# A nanobody against a bacterial single-stranded DNA-binding protein

A tryptophan at the end of a strand marks the site studied here, on a single-stranded DNA-binding protein from a Saprospiraceae bacterium. The binder is a nanobody. Every structure and outcome below is computed, and none comes from a binding experiment.

Target sequence: MKNLVNRVQLIGHLGKDAEAIDVGNGKRLAKVTLATNNTYYGKDGNKIENTDWHNLVAWGKTAELMTSLGTKGSKMAVSGKISTRHYEDKEGVKKYITEIIVDEFMMVGEKIQKPF

Starting nanobody: QVQLQESGGGLVMTGGSLRLSCAVSGRTSGVSIYAWFRQAPGKEREFVSGMTAGGLGSYSADSVKDRFTISRDKTKNTVYLQMNSLKPEDTAVYYCAALELPFGYDDSPGKDIFYWGQGTQVTVSS

Computed backbone of the complex, before any changes:
């Protein structure tokens, strides 16, 4: 049963083809980046666009389908969980990496050649 | 750079349980996935179970679903595989793995990097 403790939904465009990770017994793991745009207007009415990039990881059947259907520029809606880990860079500064574990996805509408 | 050392294998009767441990050391900051694989004699190495390094996502192969559970103790930097209801077909050398899955934007992909342990033998007898 899915719950609301950790749930995310995003709609965006793939930054490149979804990539299957070869583990020797089929396509059981996939990765891809998803771009989401946020558009708003500044104080003087100028259009401002921000792009956020999201790291998606999928397992099992979801990974297989994502690899088959997900091409660069495709519009995709995803639902999943956020997973965050940390590391220290060469200067000892703590950094964070956030990944989304995809539970479900669907392809949406027409794709674009380059999401950004 | 990442070193993995498995332990906990051995001989067990059908229906029994074992817990494998994988001590993780070295520079682990780039690791996205921890996983277990196994290789039976004369067969290709196959995926068993995996989890995200952050601990919220996991997946197990259908053949071990509901019998095997992957977990991680971040304070001990150790990955576990709890194996229950063992069957003779689970007999194999079990390998711990760590995967770096860099995410690139546009045309700048990094290479996936796999680190492997040396393996631990699990033998399930009738």
């Amino acid at each position: 049963m899915k719950n609301l403790v950790n749930r995310v939904q995003l709609i965006g465009h793939l930054g490149k083809d979804a990539e299957a990770i070869d583990v020797g017994n089929g396509k059981r793991l996939a990765k891809v980046t998803l771009a989401t745009n946020n558009t708003y207007y500044g104080k003087d009415g100028n259009k401002i666009e921000n792009t956020d990039w999201h790291n998606l990881v999928a397992w099992g059947k979801t990974a297989e389908l994502m690899t088959s259907l997900g091409t660069k520029g495709s519009k995709m809606a995803v639902s999943g969980k956020i997973s965050t880990r940390h590391y220290e860079d060469k200067e000892g500064v703590k950094k964070y990496i956030t990944e989304i574990i995809v539970d479900e996805f669907m392809m949406v509408g027409e794709k674009i050649q380059k999401p950004f | 750079q990442v070193q993995l050392q498995e332990s906990g294998g051995g001989l067990v009767m059908t229906g029994g349980s074992l817990r494998l441990s994988c001590a993780v050391s070295g520079r682990t900051s780039g690791v996205s996935i921890y996983a277990w694989f196994r290789q039976a004699p004369g067969k290709e190495r196959e995926f068993v179970s995996g989890m995200t390094a952050g601990g919220l996502g996991s997946y197990s192969a259908d053949s071990v679903k509901d019998r095997f559970t992957i977990s991680r103790d971040k304070t001990k930097n150790t990955v576990y595989l709890q194996m229950n209801s063992l069957k003779p077909e689970d007999t194999a050398v079990y390998y711990c793995a760590a995967l770096e899955l860099p995410f690139g934007y546009d045309d700048s992909p990094g290479k996936d990097i796999f680190y492997w342990g040396q393996g631990t033998q699990v033998t399930v007898s009738s």

Numbering runs sequentially along each chain, without an antibody scheme. Each mutant is made from, and compared with, the incumbent, the best design so far.

## Mutant 1

Q: What does alanine in place of the binder's Asp106, in CDR3, do?

A: It is predicted to be harmless. Aspartate only grazes the target's Gly15, Lys16 and Lys72, and alanine makes no lasting contact. The charge seems to add little despite the nearby lysines. The incumbent stays.

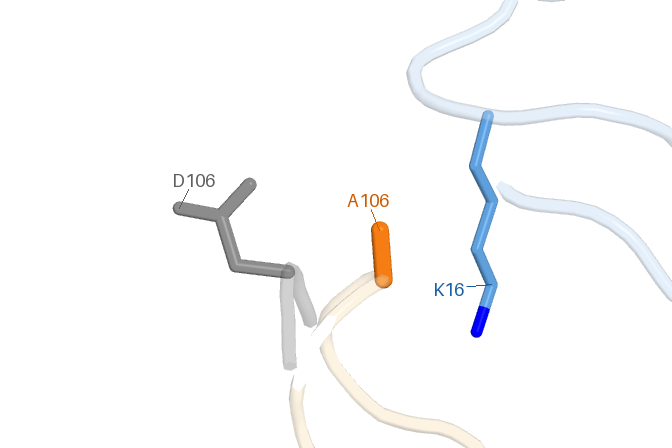
Alanine in place of Asp106 near target Lys16, with the old binder laid onto the new pose, the old side chain gray, the new one orange and target residues blue. Here and below, any dashes link polar atoms that lie close in one sampled model; the text goes by what most predictions agree on, which may be fewer bonds.

## Mutant 2

Q: How does glycine in place of Leu99, in the binder's CDR3, fare?

A: It ranks about the same and is not kept. Leucine merely brushes the target's Leu29, so removing it probably sacrifices little packing, although glycine has no steady contact.

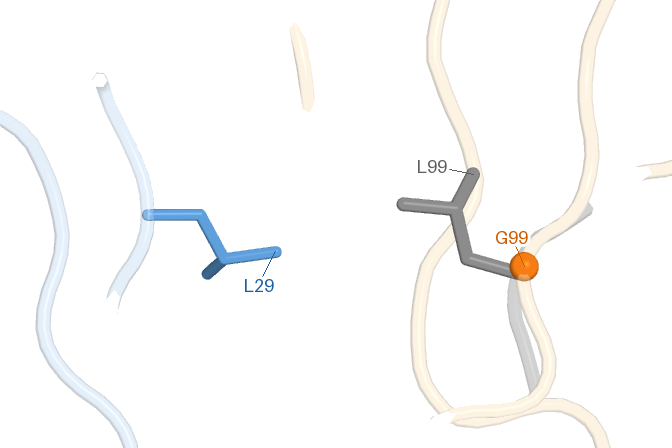
Glycine in place of Leu99, with target Leu29.

## Mutant 3

Q: What follows from phenylalanine in place of the binder's Asp112, in CDR3?

A: Predicted affinity is lower, and the incumbent stands. Aspartate forms a salt bridge with the target's Lys31, which a neutral ring cannot reproduce. The mutant cannot be placed reliably, so blaming the lost charge pair is an inference.

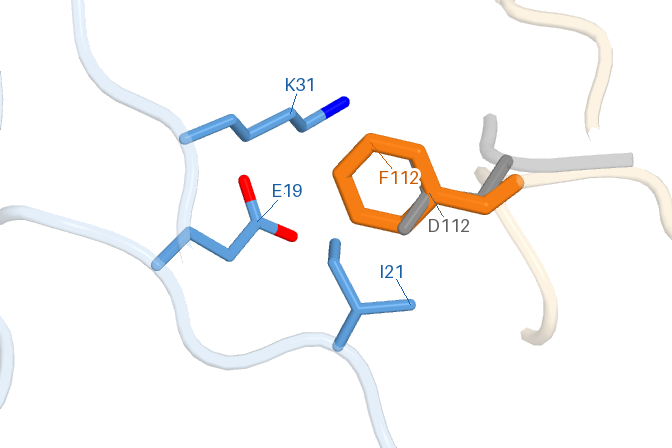
Phenylalanine in place of Asp112, laid onto the earlier pose, with target Glu19, Ile21 and Lys31.

## Mutant 4

Q: How does glycine in place of Ser32, in the binder's CDR1, compare?

A: It underperforms in silico and is dropped. Serine hydrogen-bonds to the target's Arg85. Glycine lacks the hydroxyl and makes the backbone more flexible, either of which could explain why no dependable pose emerges.

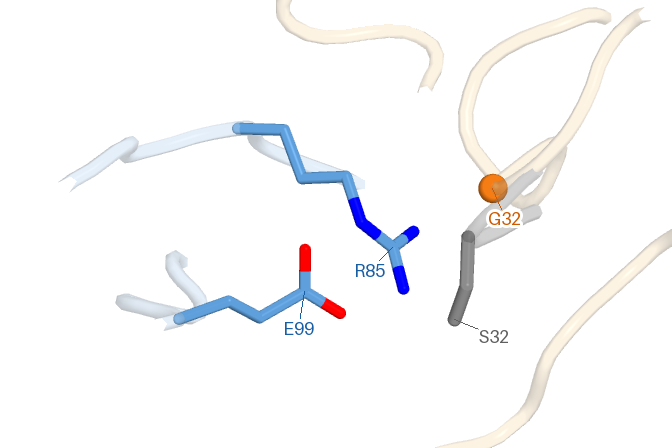
Glycine in place of Ser32, with target Arg85 and Glu99.

## Mutant 5

Q: What about serine in place of the binder's Gly55, in CDR2?

A: The ranking is essentially unchanged, as is the incumbent. Glycine lies just within reach of the target's Ser83, and the added hydroxyl finds no regular partner.

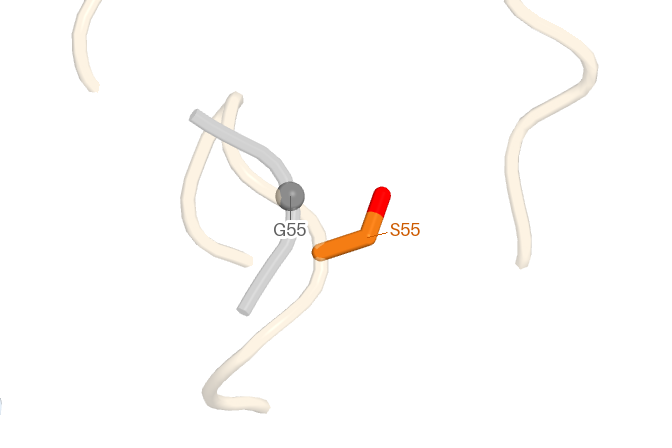
Serine in place of Gly55, with no target residue close enough to draw.

## Mutant 6

Q: What is the effect of leucine in place of Phe114, in the binder's CDR3?

A: It is predicted to destabilize the complex and is discarded. Phenylalanine scarcely meets the target's Ile21 and Asp22, so contacts hardly explain the loss or the mutant's uncertain pose. The ring may help support CDR3 itself.

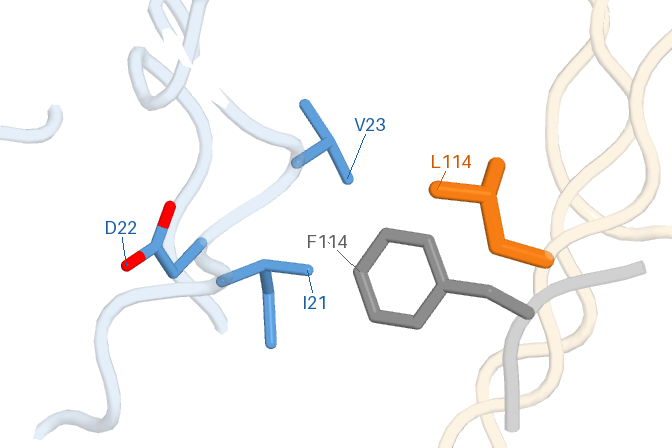
Leucine in place of Phe114, with target Ile21, Asp22 and Val23.

## Mutant 7

Q: Where does methionine in place of the binder's Ser29, in CDR1, rank?

A: Level with the incumbent, which stays. Serine rests against the target's Tyr87 and makes a backbone hydrogen bond to Arg85. Methionine loses that bond but lies along both Tyr87 and Glu88, apparently an even trade.

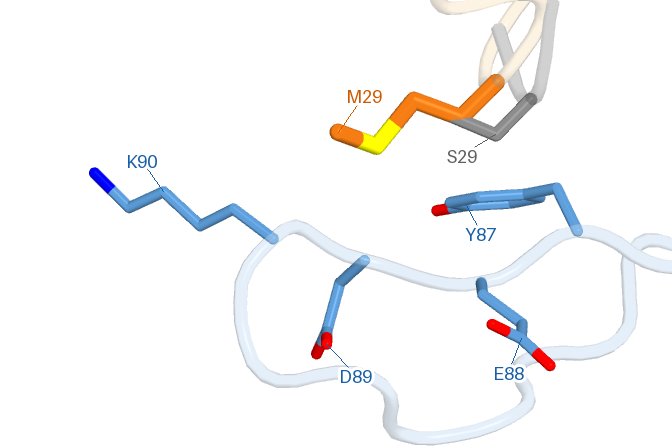
Methionine in place of Ser29, with target Tyr87, Glu88, Asp89 and Lys90.

## Mutant 8

Q: What does isoleucine in place of the binder's Ser32 do to the complex?

A: It is predicted to be harmful and is not adopted. Isoleucine cannot supply serine's hydrogen bond to the target's Arg85, and the pose is uncertain. Since both glycine and isoleucine lose ground, the missing hydroxyl is a likelier common cause than size.

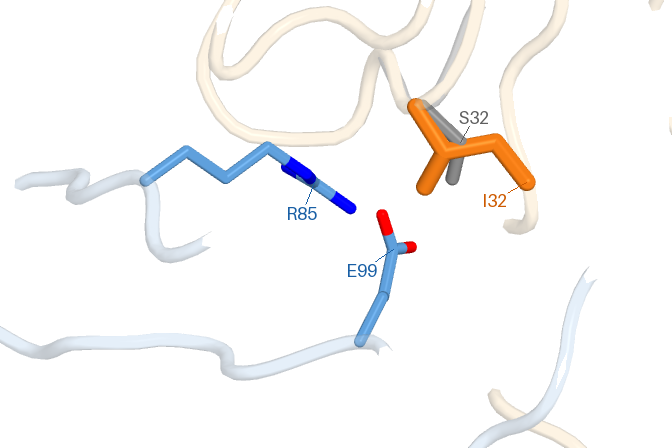
Isoleucine in place of Ser32, laid onto the earlier pose, with target Arg85 and Glu99.

## Mutant 9

Q: How does tryptophan in place of Gly50, in the binder's CDR2, perform?

A: It ranks worse, leaving the incumbent in place. Glycine makes only glancing contact with the target's Trp59, which the binder's Ile33, Phe47 and Tyr59 already press against. There may be no room for another large ring, though no trustworthy pose confirms this.

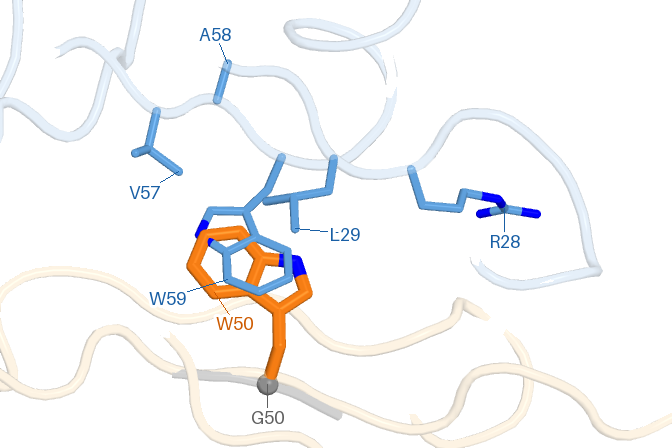
Tryptophan in place of Gly50, laid onto the earlier pose, with target Arg28, Leu29, Val57, Ala58 and Trp59.

## Mutant 10

Q: What comes of tryptophan in place of the binder's Phe103, in CDR3?

A: Predicted affinity is much the same, so phenylalanine stays. Its ring nestles among the target's Lys31, Val32, Thr33, Asn55, Leu56, Val57 and Glu99. Tryptophan gives up Val32, reaches Ile97 and hydrogen-bonds to Glu99, while the binder's Leu101 gains packing against Lys31. Either ring appears to suit this patch.

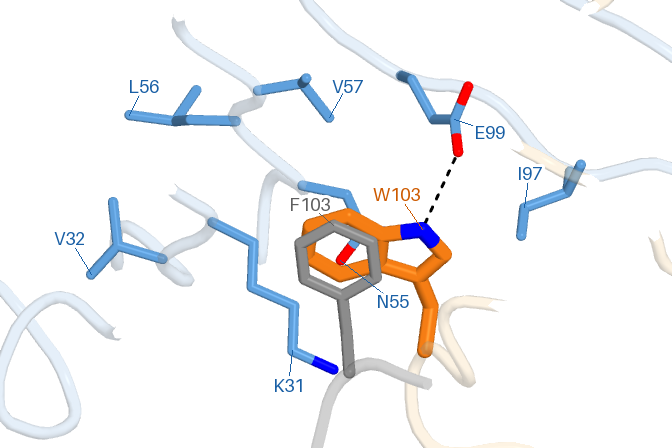
Tryptophan in place of Phe103, with target Lys31, Val32, Asn55, Leu56, Val57, Ile97 and Glu99.

## Mutant 11

Q: And alanine in place of the binder's Phe103?

A: This mutant underperforms in silico and is set aside. A methyl group cannot cover the surface between the target's Lys31, Val57 and Glu99, and no convincing pose is found. Together with the tryptophan result, this suggests that the position needs a large side chain.

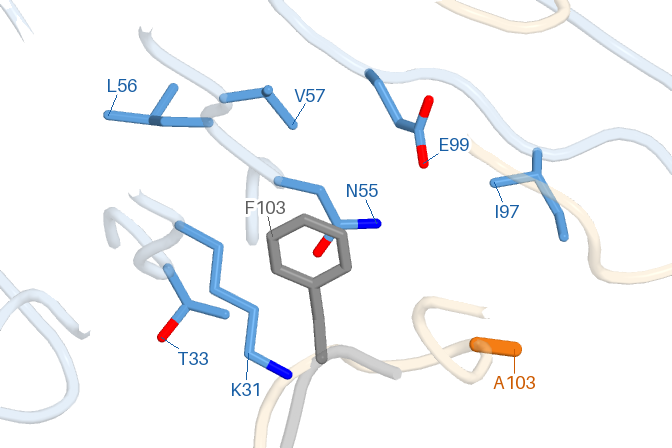
Alanine in place of Phe103, laid onto the earlier pose, with target Lys31, Thr33, Asn55, Leu56, Val57, Ile97 and Glu99.

## Mutant 12

Q: What does phenylalanine in place of Pro102, in the binder's CDR3, bring?

A: It is predicted to stabilize the complex and becomes the incumbent. Both residues make a backbone hydrogen bond to the target's Lys31, while the binder's Ser29 loses its backbone bond to Arg85. These contacts do not explain the gain, though replacing a rigid proline may let the loop settle differently.

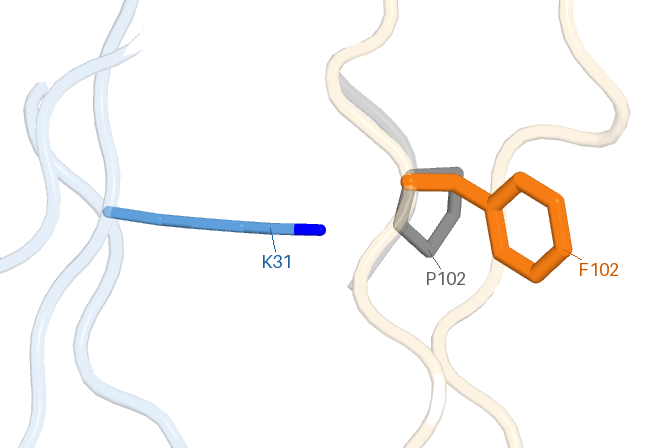
Phenylalanine in place of Pro102, with target Lys31.

## Mutant 13

Q: How does phenylalanine in place of the binder's Tyr105, in CDR3, compare?

A: It ranks worse, so tyrosine is retained. Both rings lie against the target's Trp53, leaving the loss unexplained by contacts. The hydroxyl, their only chemical difference, presumably contributes something.

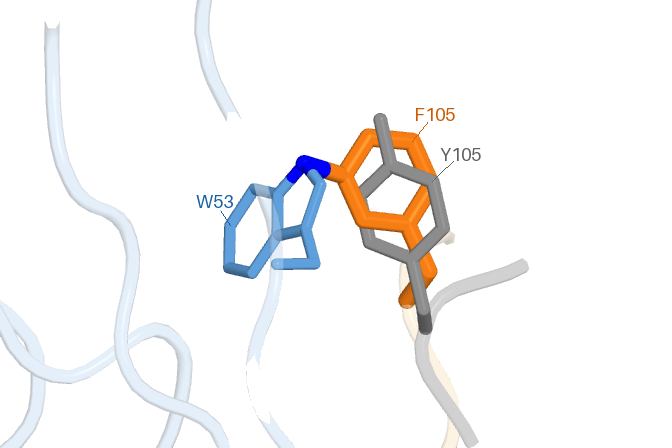
Phenylalanine in place of Tyr105, with target Trp53.

## Mutant 14

Q: What happens with glutamine in place of Gly30, in the binder's CDR1?

A: The replacement is predicted to be harmless but is not carried forward. Glutamine preserves glycine's backbone hydrogen bond to the target's Arg85 and adds packing with Tyr87 and Ile97. The binder's Ser29 regains its bond to Arg85, and Tyr105 meets the target's Thr33. Extra contacts need not improve a design.

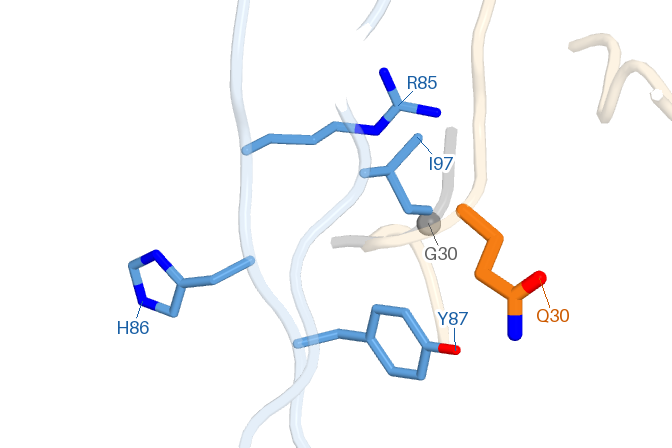
Glutamine in place of Gly30, with target Arg85, His86, Tyr87 and Ile97.

## Mutant 15

Q: How does arginine in place of the binder's Gly54, in CDR2, fare?

A: It outperforms the incumbent in silico and takes over. Glycine skims the target's Ser83, and arginine does little more, brushing Ser83 and Thr84. Elsewhere, the binder's Arg27 gains a salt bridge with the target's Glu88, and Tyr105 packs against Thr33. The benefit may therefore be indirect.

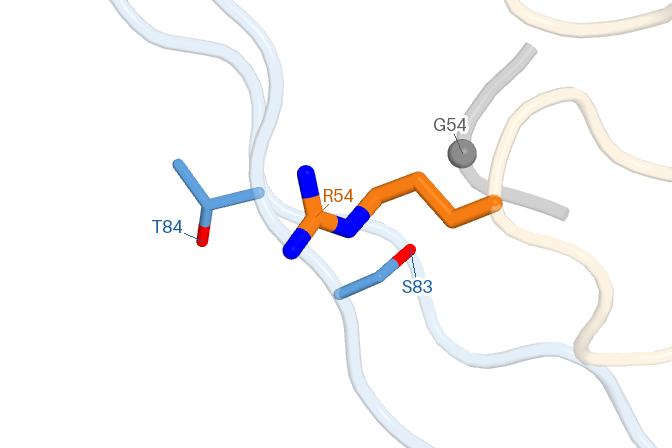
Arginine in place of Gly54, with target Ser83 and Thr84.

## Mutant 16

Q: What results from aspartate in place of the binder's Ser32?

A: Predicted affinity is far lower, and the incumbent holds. Serine now hydrogen-bonds to both Arg85 and Glu99 of the target. Aspartate packs against Arg85 and forms a salt bridge with it, but puts a negative charge beside Glu99, and the binder's Phe102 loses contact with the target's Ile97. Repulsion plausibly outweighs the new bridge. A hydroxyl can both accept and donate hydrogen bonds, which glycine, isoleucine and aspartate side chains cannot match.

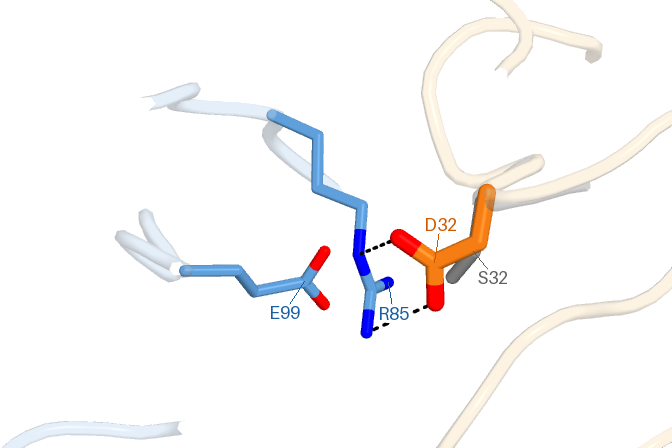
Aspartate in place of Ser32, with target Arg85 and Glu99.

## The best design

Mutant 15, with phenylalanine in place of Pro102 and arginine in place of Gly54, ranks far better than the start. Its modelled interface is moderately confident.

Final nanobody: QVQLQESGGGLVMTGGSLRLSCAVSGRTSGVSIYAWFRQAPGKEREFVSGMTARGLGSYSADSVKDRFTISRDKTKNTVYLQMNSLKPEDTAVYYCAALELFFGYDDSPGKDIFYWGQGTQVTVSS

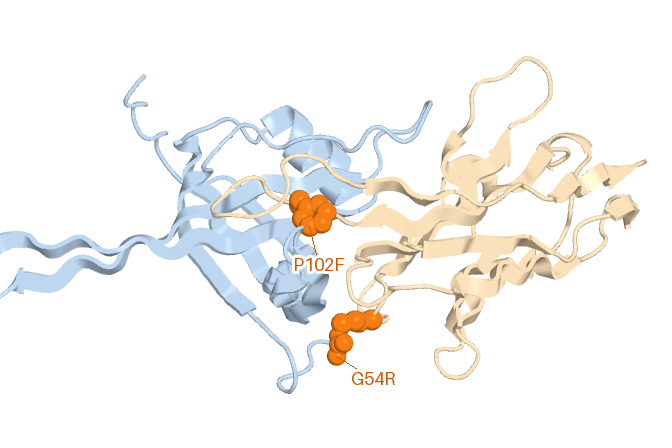
The whole final complex, with the target pale blue, the binder pale orange and side chains that differ from the start as orange spheres.

## What this target wants

The predictions favor a large aromatic at binder position 103, covering the target's strands around Val57, and a small, neutral hydroxyl at 32, between the target's Arg85 and Glu99. They also favor aspartate at 112, facing the target's Lys31.

In the final model, the binder's Phe102 packs against the target's Tyr87 and Ile97, Tyr105 hydrogen-bonds to Asn55, and Phe114 rests on Ile21, which may help explain the preference for these rings. Arginine at 54 is favored for less clear reasons. The binder's Ile33, Phe47, Thr52 and Tyr59 surround the target's Trp59, though none is varied here.

The predictions argue against bulk at binder position 50, shrinking 103 or 114, removing the charge at 112 or the hydroxyl at 32 or 105, and especially placing an acid at 32, beside the target's Glu99.